# Nanobody variants against a Helicobacter HMA domain

The nanobody covered one face of a helix and the edge of a neighbouring strand on its target, an HMA domain-containing protein from Helicobacter. The helix presented acidic side chains, lysines and glycines, while the strand offered backbone groups for hydrogen bonding. All structures and binding changes here were predicted by computation, and none was measured.

Target sequence: MQITLSVEGMKCGKCVDKIEKFVGEIEGVQMIEVNLEHKNVKVEFENPANEAAIREAILDAGFEVL

Starting nanobody: QVQLQESGGGLVQPGGSLRLSCAASGFTFSDYPMYWVRQAPGEGREWVSVISRYGDFDYYADSVKGRFTIARDNVKNTLYLLMDSLKSDDTAVYYCAAAQGFTWRVDALDHWGQGTQVTVSS

Predicted structure:
């Protein structure tokens, strides 16, 4: 399963680290790609991970998901 | 050209310790999360560990948690794997690898070293 989420507030490399840390803790996440230039986060995942959990993790990291 | 060169492998007794190094060149090392992957004789490649670009967090396979430590030195462009409490099951060729983001899929890793042999035997 793969999603690409539009994310606001990602300004620097530390933002990338936070997103990778929070999303990477979700069981089932297989790949995380943060693109600062395009303001998006691409996630490949399988059960039990899901889109809702991924969105919540990005919000908990301190960023808005559109 | 991207180059990754592992070193520090060898023969060690069970319960022993070993430090692997990976010298990186040909790319901006600090822009990449870095990985260790291993391959035991007759088996597929096993994802072992990843470290973040700035070294402030890392992930480990359950089989090595608590025994292995991944580290990096972005000034020296060098990746490390500190292995403690080694077991015969840790016998493998250990590879340094890189990809653009965090992945738990070995087939998503873009750049690979040549590998260094670690043998744990009494």
């Amino acid at each position: 399963m793969q999603i690409t989420l539009s994310v606001e507030g990602m300004k620097c490399g530390k933002c990338v680290d936070k997103i990778e840390k929070f999303v990477g803790e979700i069981e089932g996440v297989q790949m995380i790609e943060v693109n600062l230039e395009h303001k998006n986060v691409k996630v490949e995942f399988e059960n039990p991970a899901n889109e809702a959990a991924i969105r919540e993790a990005i919000l908990d990291a301190g960023f808005e998901v559109l | 050209q991207v180059q990754l060169q592992e070193s520090g492998g060898g023969l060690v007794q069970p319960g022993g310790s070993l430090r692997l190094s990976c010298a990186a060149s040909g790319f901006t090392f600090s822009d990449y999360p870095m990985y260790w992957v291993r391959q035991a004789p007759g088996e597929g490649r096993e994802w072992v560990s990843v470290i973040s670009r700035y070294g402030d967090f890392d992930y480990y396979a359950d089989s090595v948690k608590g025994r292995f430590t991944i580290a990096r030195d972005n000034v020296k462009n060098t990746l490390y794997l500190l292995m403690d409490s080694l077991k015969s099951d840790d016998t493998a060729v250990y590879y340094c690898a890189a990809a653009q983001g965090f992945t738990w899929r070995v087939d998503a890793l873009d750049h690979w070293g040549q590998g260094t042999q670690v043998t744990v035997s009494s």

Residues were numbered sequentially along each chain, without an antibody scheme. The binder's CDR2, including R53, Y54, D56, F57 and Y59, lay along the target helix from D17 to E25. Its CDR3 residues F102 to R105 ran beside the target strand at Q30 to I32, also reaching the helix and target E44. Each mutation was made on the best design so far, called the template.

1. The W104S variant was predicted to engage the target less strongly than the starting template did. In CDR3, W104 had rested against target G24, V29, Q30 and I32, pairing its backbone with that of Q30. The serine design could not be placed reliably, so its contacts were unknown. Serine was probably too short to span the space between helix and strand, and the mutation was dropped.

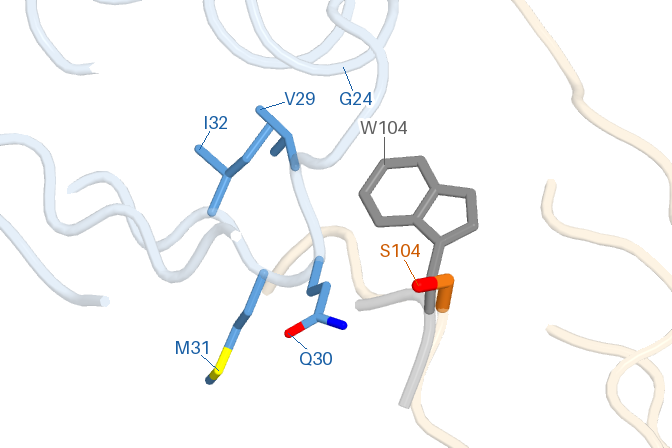
Binder mutation W104S, with the old side chain in gray, the new one in orange and target G24, V29, Q30, M31 and I32 in blue. Throughout, dashed lines are the polar contacts of just the one model drawn; a bond that most other predictions lack is treated as absent in the text.

2. The Y54T variant's modelled grip was about as tight as before. The CDR2 tyrosine had leaned on target D17, which the smaller threonine only grazed. That ring contact apparently contributed little, and the template kept Y54.

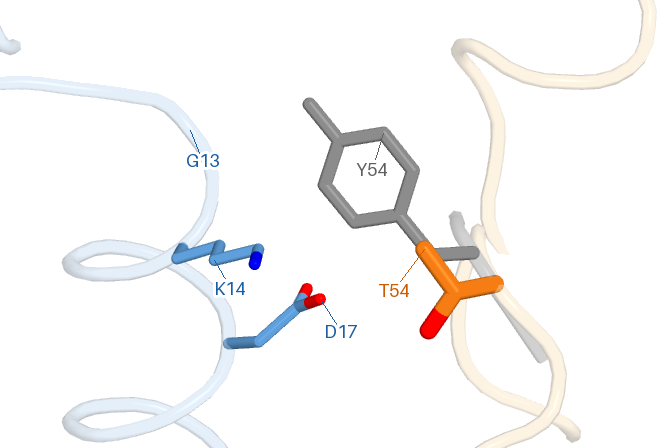
Binder mutation Y54T beside target G13, K14 and D17.

3. Predicted binding after D56S was on par with that of the template. Serine replaced a negative charge close to target D17 with a hydrogen bond to it. Binder S52 also bonded to D17, and binder R53 reached target V16. However, binder Y59 traded its bond to the target K21 backbone for one to E25 and left G24, while binder W104 lost target V29. The gains and losses may have cancelled, and D56 stayed.

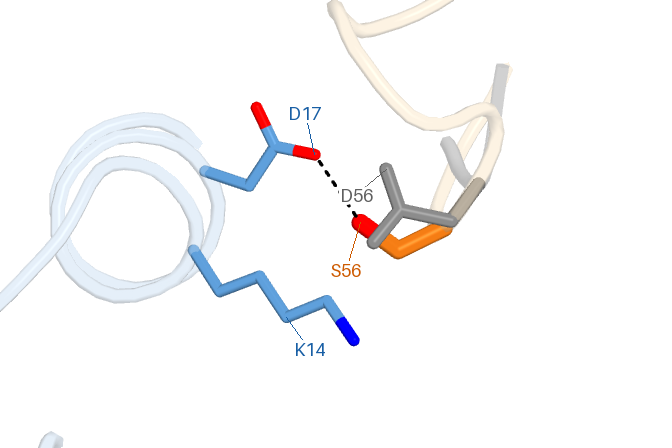
Binder mutation D56S near target K14 and D17.

4. The binder was altered by R53N, which left its computed grip about as it was. The arginine's salt bridge to target E20 gave way to a backbone hydrogen bond with target D17, and binder S52 and Y54 also gained bonds to D17. Binder Y59 lost its contacts with target K21 and G24, and binder W104 lost target V29. The salt bridge seemed replaceable when other polar contacts formed. The template was unchanged.

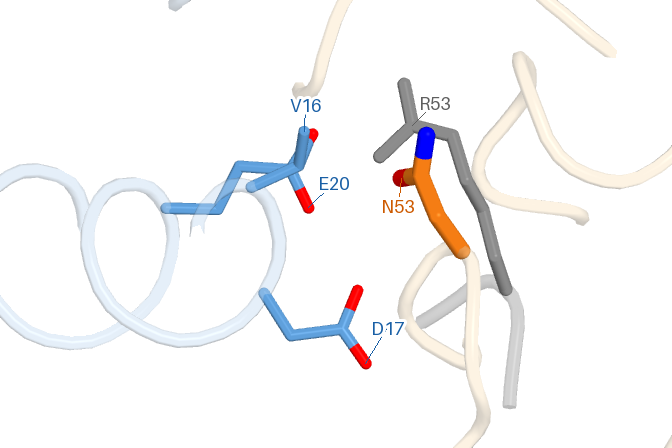
Binder mutation R53N with target V16, D17 and E20.

5. Against the target, the F57E variant was predicted to perform far worse than the template. The CDR2 phenylalanine had lain across target D17, E20 and K21, and no dependable binding arrangement emerged for glutamate. Removing a broad ring from the helix probably cost packing, and an acid near two target acids may have added repulsion. F57 was retained.

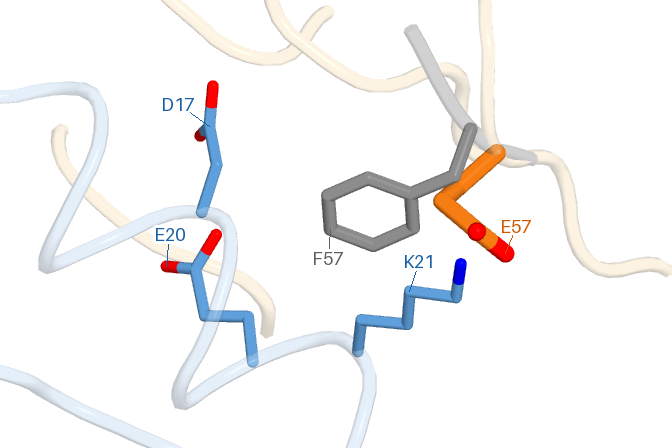
Binder mutation F57E with target D17, E20 and K21.

6. The R53M variant engaged the target far less strongly than the template in the prediction. Methionine could not reproduce the salt bridge to target E20, and the design's position on the target was uncertain. Since asparagine had been tolerated, loss of charge alone was an unlikely cause. This acidic patch more plausibly called for a polar side chain, and R53 stayed.

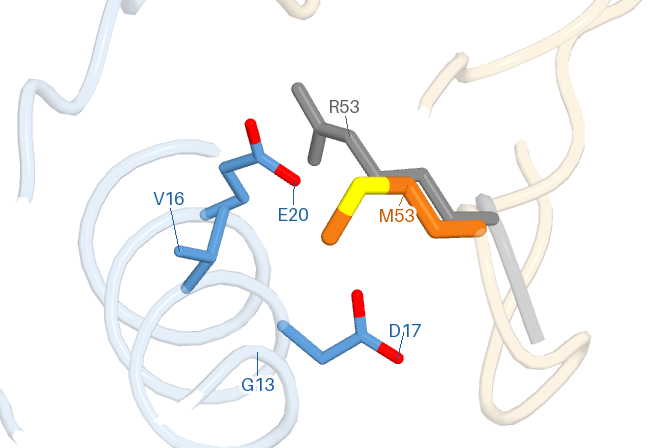
Binder mutation R53M near target G13, V16, D17 and E20.

7. The W104R variant's predicted grip was tighter than before. Arginine gave up the tryptophan's packing but kept the backbone pairing with target Q30 and added hydrogen bonds to the backbones of target G24 and V29. Its long side chain, tipped with hydrogen bond donors, seemed suited to the carbonyls around the helix end. Binder F102 also gained a backbone bond with target E20 and contact with G24, and binder R53 settled against target D17. This design became the template.

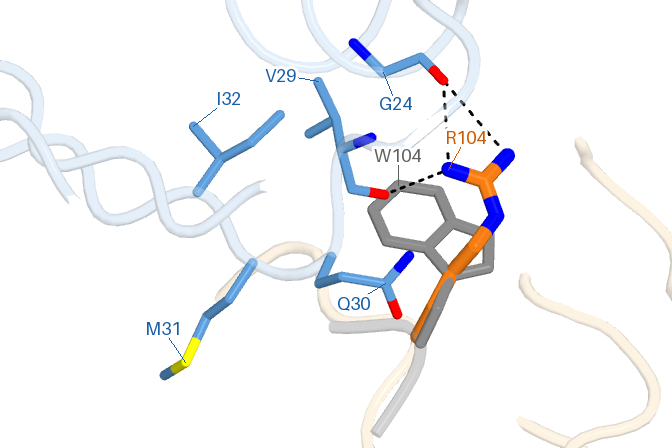
Binder mutation W104R among target G24, V29, Q30, M31 and I32.

8. Computed binding after Y59F was better than that of the template. The CDR2 tyrosine had hydrogen bonded to the backbones of target K21 and E25 while its ring covered G24 and E25. Phenylalanine kept the ring contacts and lost the bonds, so the contacts alone did not explain the gain. Possibly those bonds had not repaid the cost of taking the hydroxyl out of water. Y59F was carried forward with W104R.

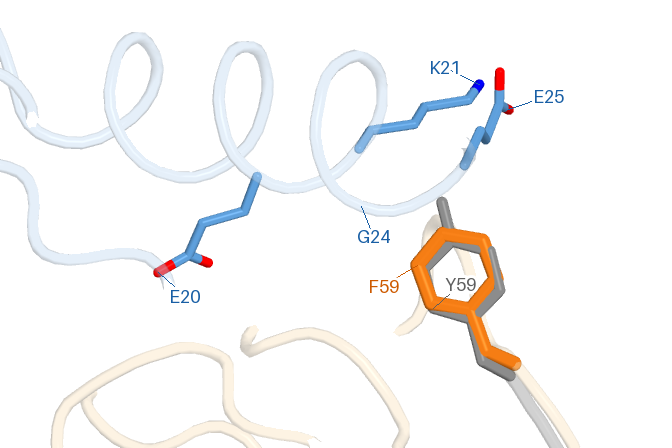
Binder mutation Y59F beside target E20, K21, G24 and E25.

9. The binder was altered by F57Q, and its modelled grip loosened greatly. The ring that had covered target D17, E20 and K21 was gone, and the complex could not be modelled with confidence. Glutamine is uncharged, so this result and F57E together pointed to loss of the aromatic surface as the main cost. The mutation was discarded.

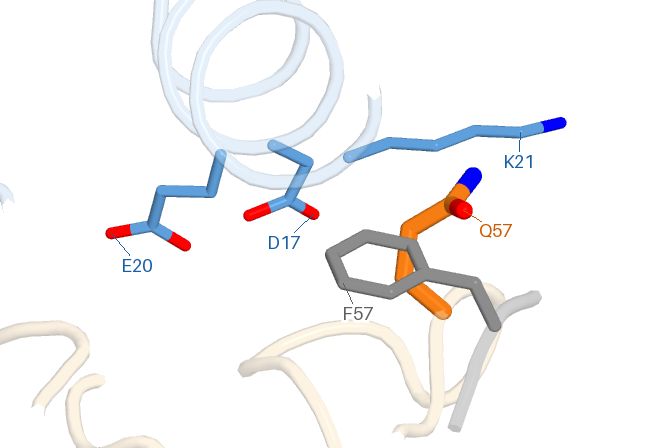
Binder mutation F57Q with target D17, E20 and K21.

10. Against the target, the R104L variant was predicted to fare far worse than the template. Leucine preserved the backbone pairing with target Q30 but lost the bonds to target G24 and V29, and binder A108 came away from target M31. With neither arginine's donors nor tryptophan's broad face, leucine apparently had little to offer this site. R104 remained.

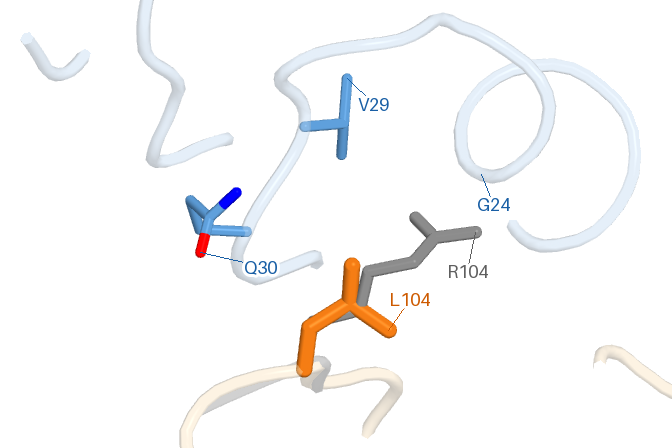
Binder mutation R104L near target G24, V29 and Q30.

11. The F102M variant was predicted to engage the target less strongly than the template did. In CDR3, F102 had bridged helix and strand by touching target E20, G24 and I32. Methionine kept the packing on E20 and the backbone pairing with I32, but lost the other packing and the backbone bond with E20. New contacts of binder Y54 with target D17 and binder T103 with target M31 seemingly did not compensate, and F102 stayed.

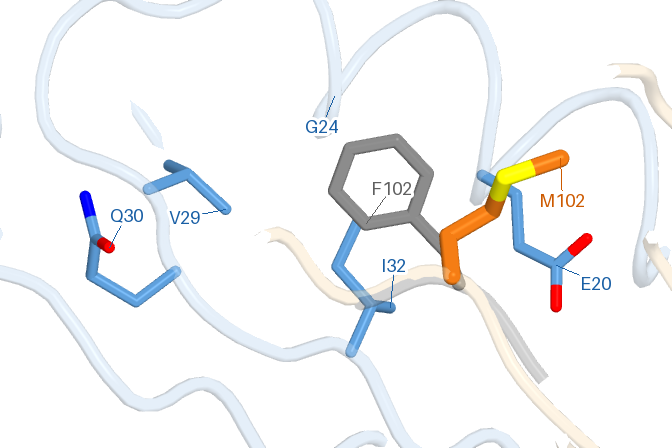
Binder mutation F102M among target E20, G24, V29, Q30 and I32.

12. The F57Y variant's computed grip was tighter than before. Tyrosine preserved the ring contacts with target D17, E20 and K21 and added a hydrogen bond to E20, a plausible source of the gain. Binder S52 also bonded to and touched target D17, and binder R53 met target V16, although binder R104 lost its bonds to target G24 and V29. F57Y joined the template.

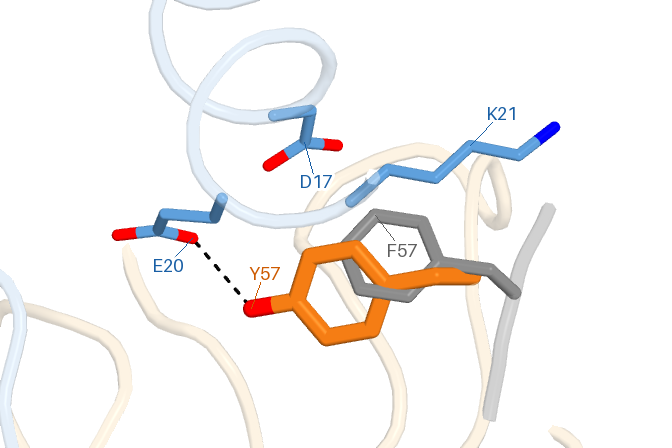
Binder mutation F57Y with target D17, E20 and K21.

13. Modelled binding after F102W was worse than that of the template. Tryptophan kept the phenylalanine's contacts and also reached target V29 and Q30. Across the interface, however, binder S52 lost its bond and packing with target D17, and binder D56 no longer pressed against that residue. The bulkier ring may have shifted how CDR2 sat on the helix. The mutation was not kept.

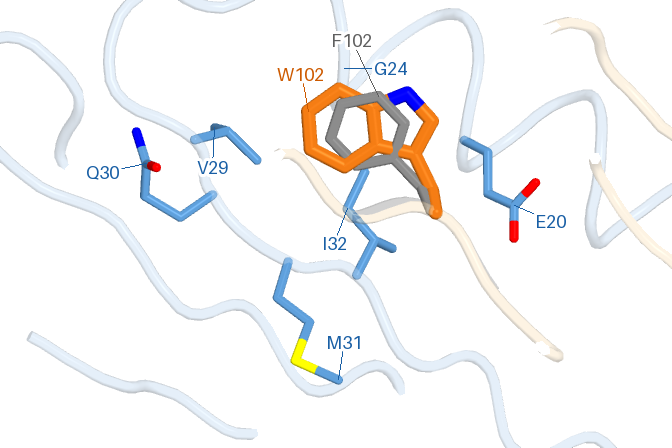
Binder mutation F102W among target E20, G24, V29, Q30, M31 and I32.

14. The binder was altered by S52G, which tightened its predicted grip. The CDR2 serine had touched and hydrogen bonded to target D17, whereas glycine hardly reached it. Binder Y54 exchanged its backbone bond with D17 for packing, binder R53 left target V16, and binder R104 regained its bonds to target G24 and V29. Removing the side chain may have let both loops settle more favorably. This design became the template.

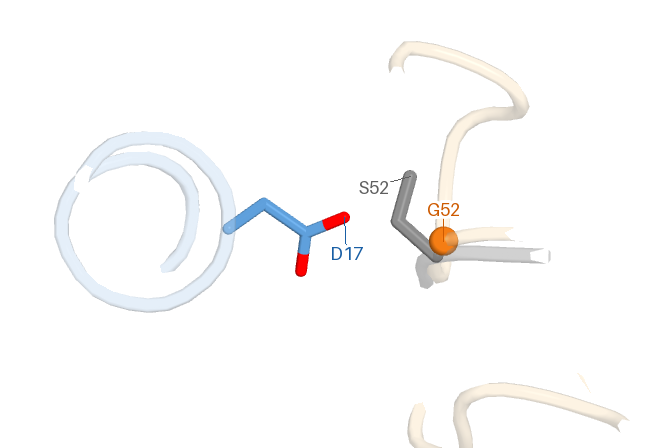
Binder mutation S52G beside target D17.

15. Against the target, the R104N variant performed worse than the template in the prediction. Asparagine kept the contacts with target Q30 and the bond to the V29 backbone, but lost the bond to G24, probably for lack of reach. Binder Y54 gained a backbone bond with target D17, and binder T103 replaced binder A108 against target M31. The template kept R104.

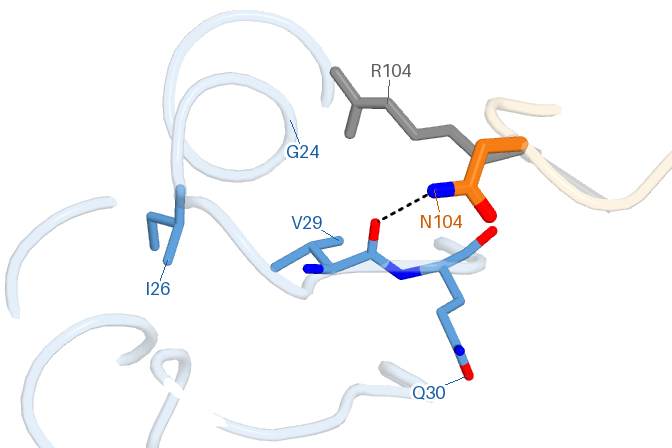
Binder mutation R104N near target G24, I26, V29 and Q30.

16. The F102V variant was computed to engage the target less strongly than the template did. Valine still touched target E20 and I32 and paired with the I32 backbone, but lost G24 and the backbone bond with E20. Packing of binder D56 on target D17 and of binder A108 on target M31 also disappeared. The short, branched side chain probably underfilled the site, and F102 was retained.

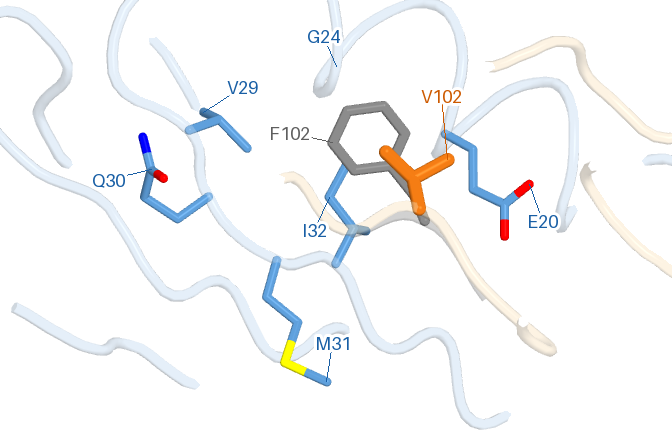
Binder mutation F102V among target E20, G24, V29, Q30, M31 and I32.

The best design overall carried S52G, F57Y, Y59F and W104R. It was predicted to bind far better than the starting nanobody, and its interface was modelled with confidence.

Final sequence: QVQLQESGGGLVQPGGSLRLSCAASGFTFSDYPMYWVRQAPGEGREWVSVIGRYGDYDFYADSVKGRFTIARDNVKNTLYLLMDSLKSDDTAVYYCAAAQGFTRRVDALDHWGQGTQVTVSS

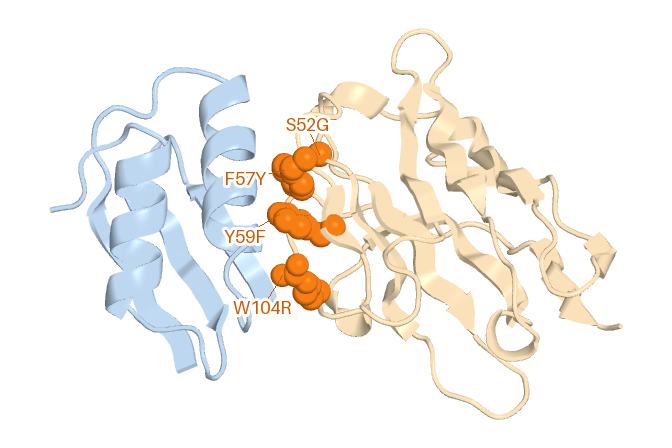
The final complex, with the target in pale blue, the binder in pale orange and side chains that differ from the start as orange spheres.

Along the target helix, the predictions favored aromatic rings at binder positions 57 and 59: tyrosine at 57 to cover target D17, E20 and K21 and bond to E20, and phenylalanine at 59 over target K21, G24 and E25. Near target D17, they favored glycine at binder position 52 and a polar residue, arginine or asparagine, at 53. The single substitutions tried at binder positions 54 and 56 made little difference.

Along the strand, the favored design paired its CDR3 backbone with target Q30 and I32. Phenylalanine fitted binder position 102 best, and arginine did best at 104, where it could reach the backbones of target G24 and V29. Binder T103 bonded to target Q30 and binder R105 formed a salt bridge with target E44, but neither position was varied.

The predictions weighed most heavily against glutamate or glutamine at binder position 57, methionine at 53 and leucine at 104. They also disfavored short polar side chains at 104, and smaller, more flexible or bulkier replacements for the ring at 102.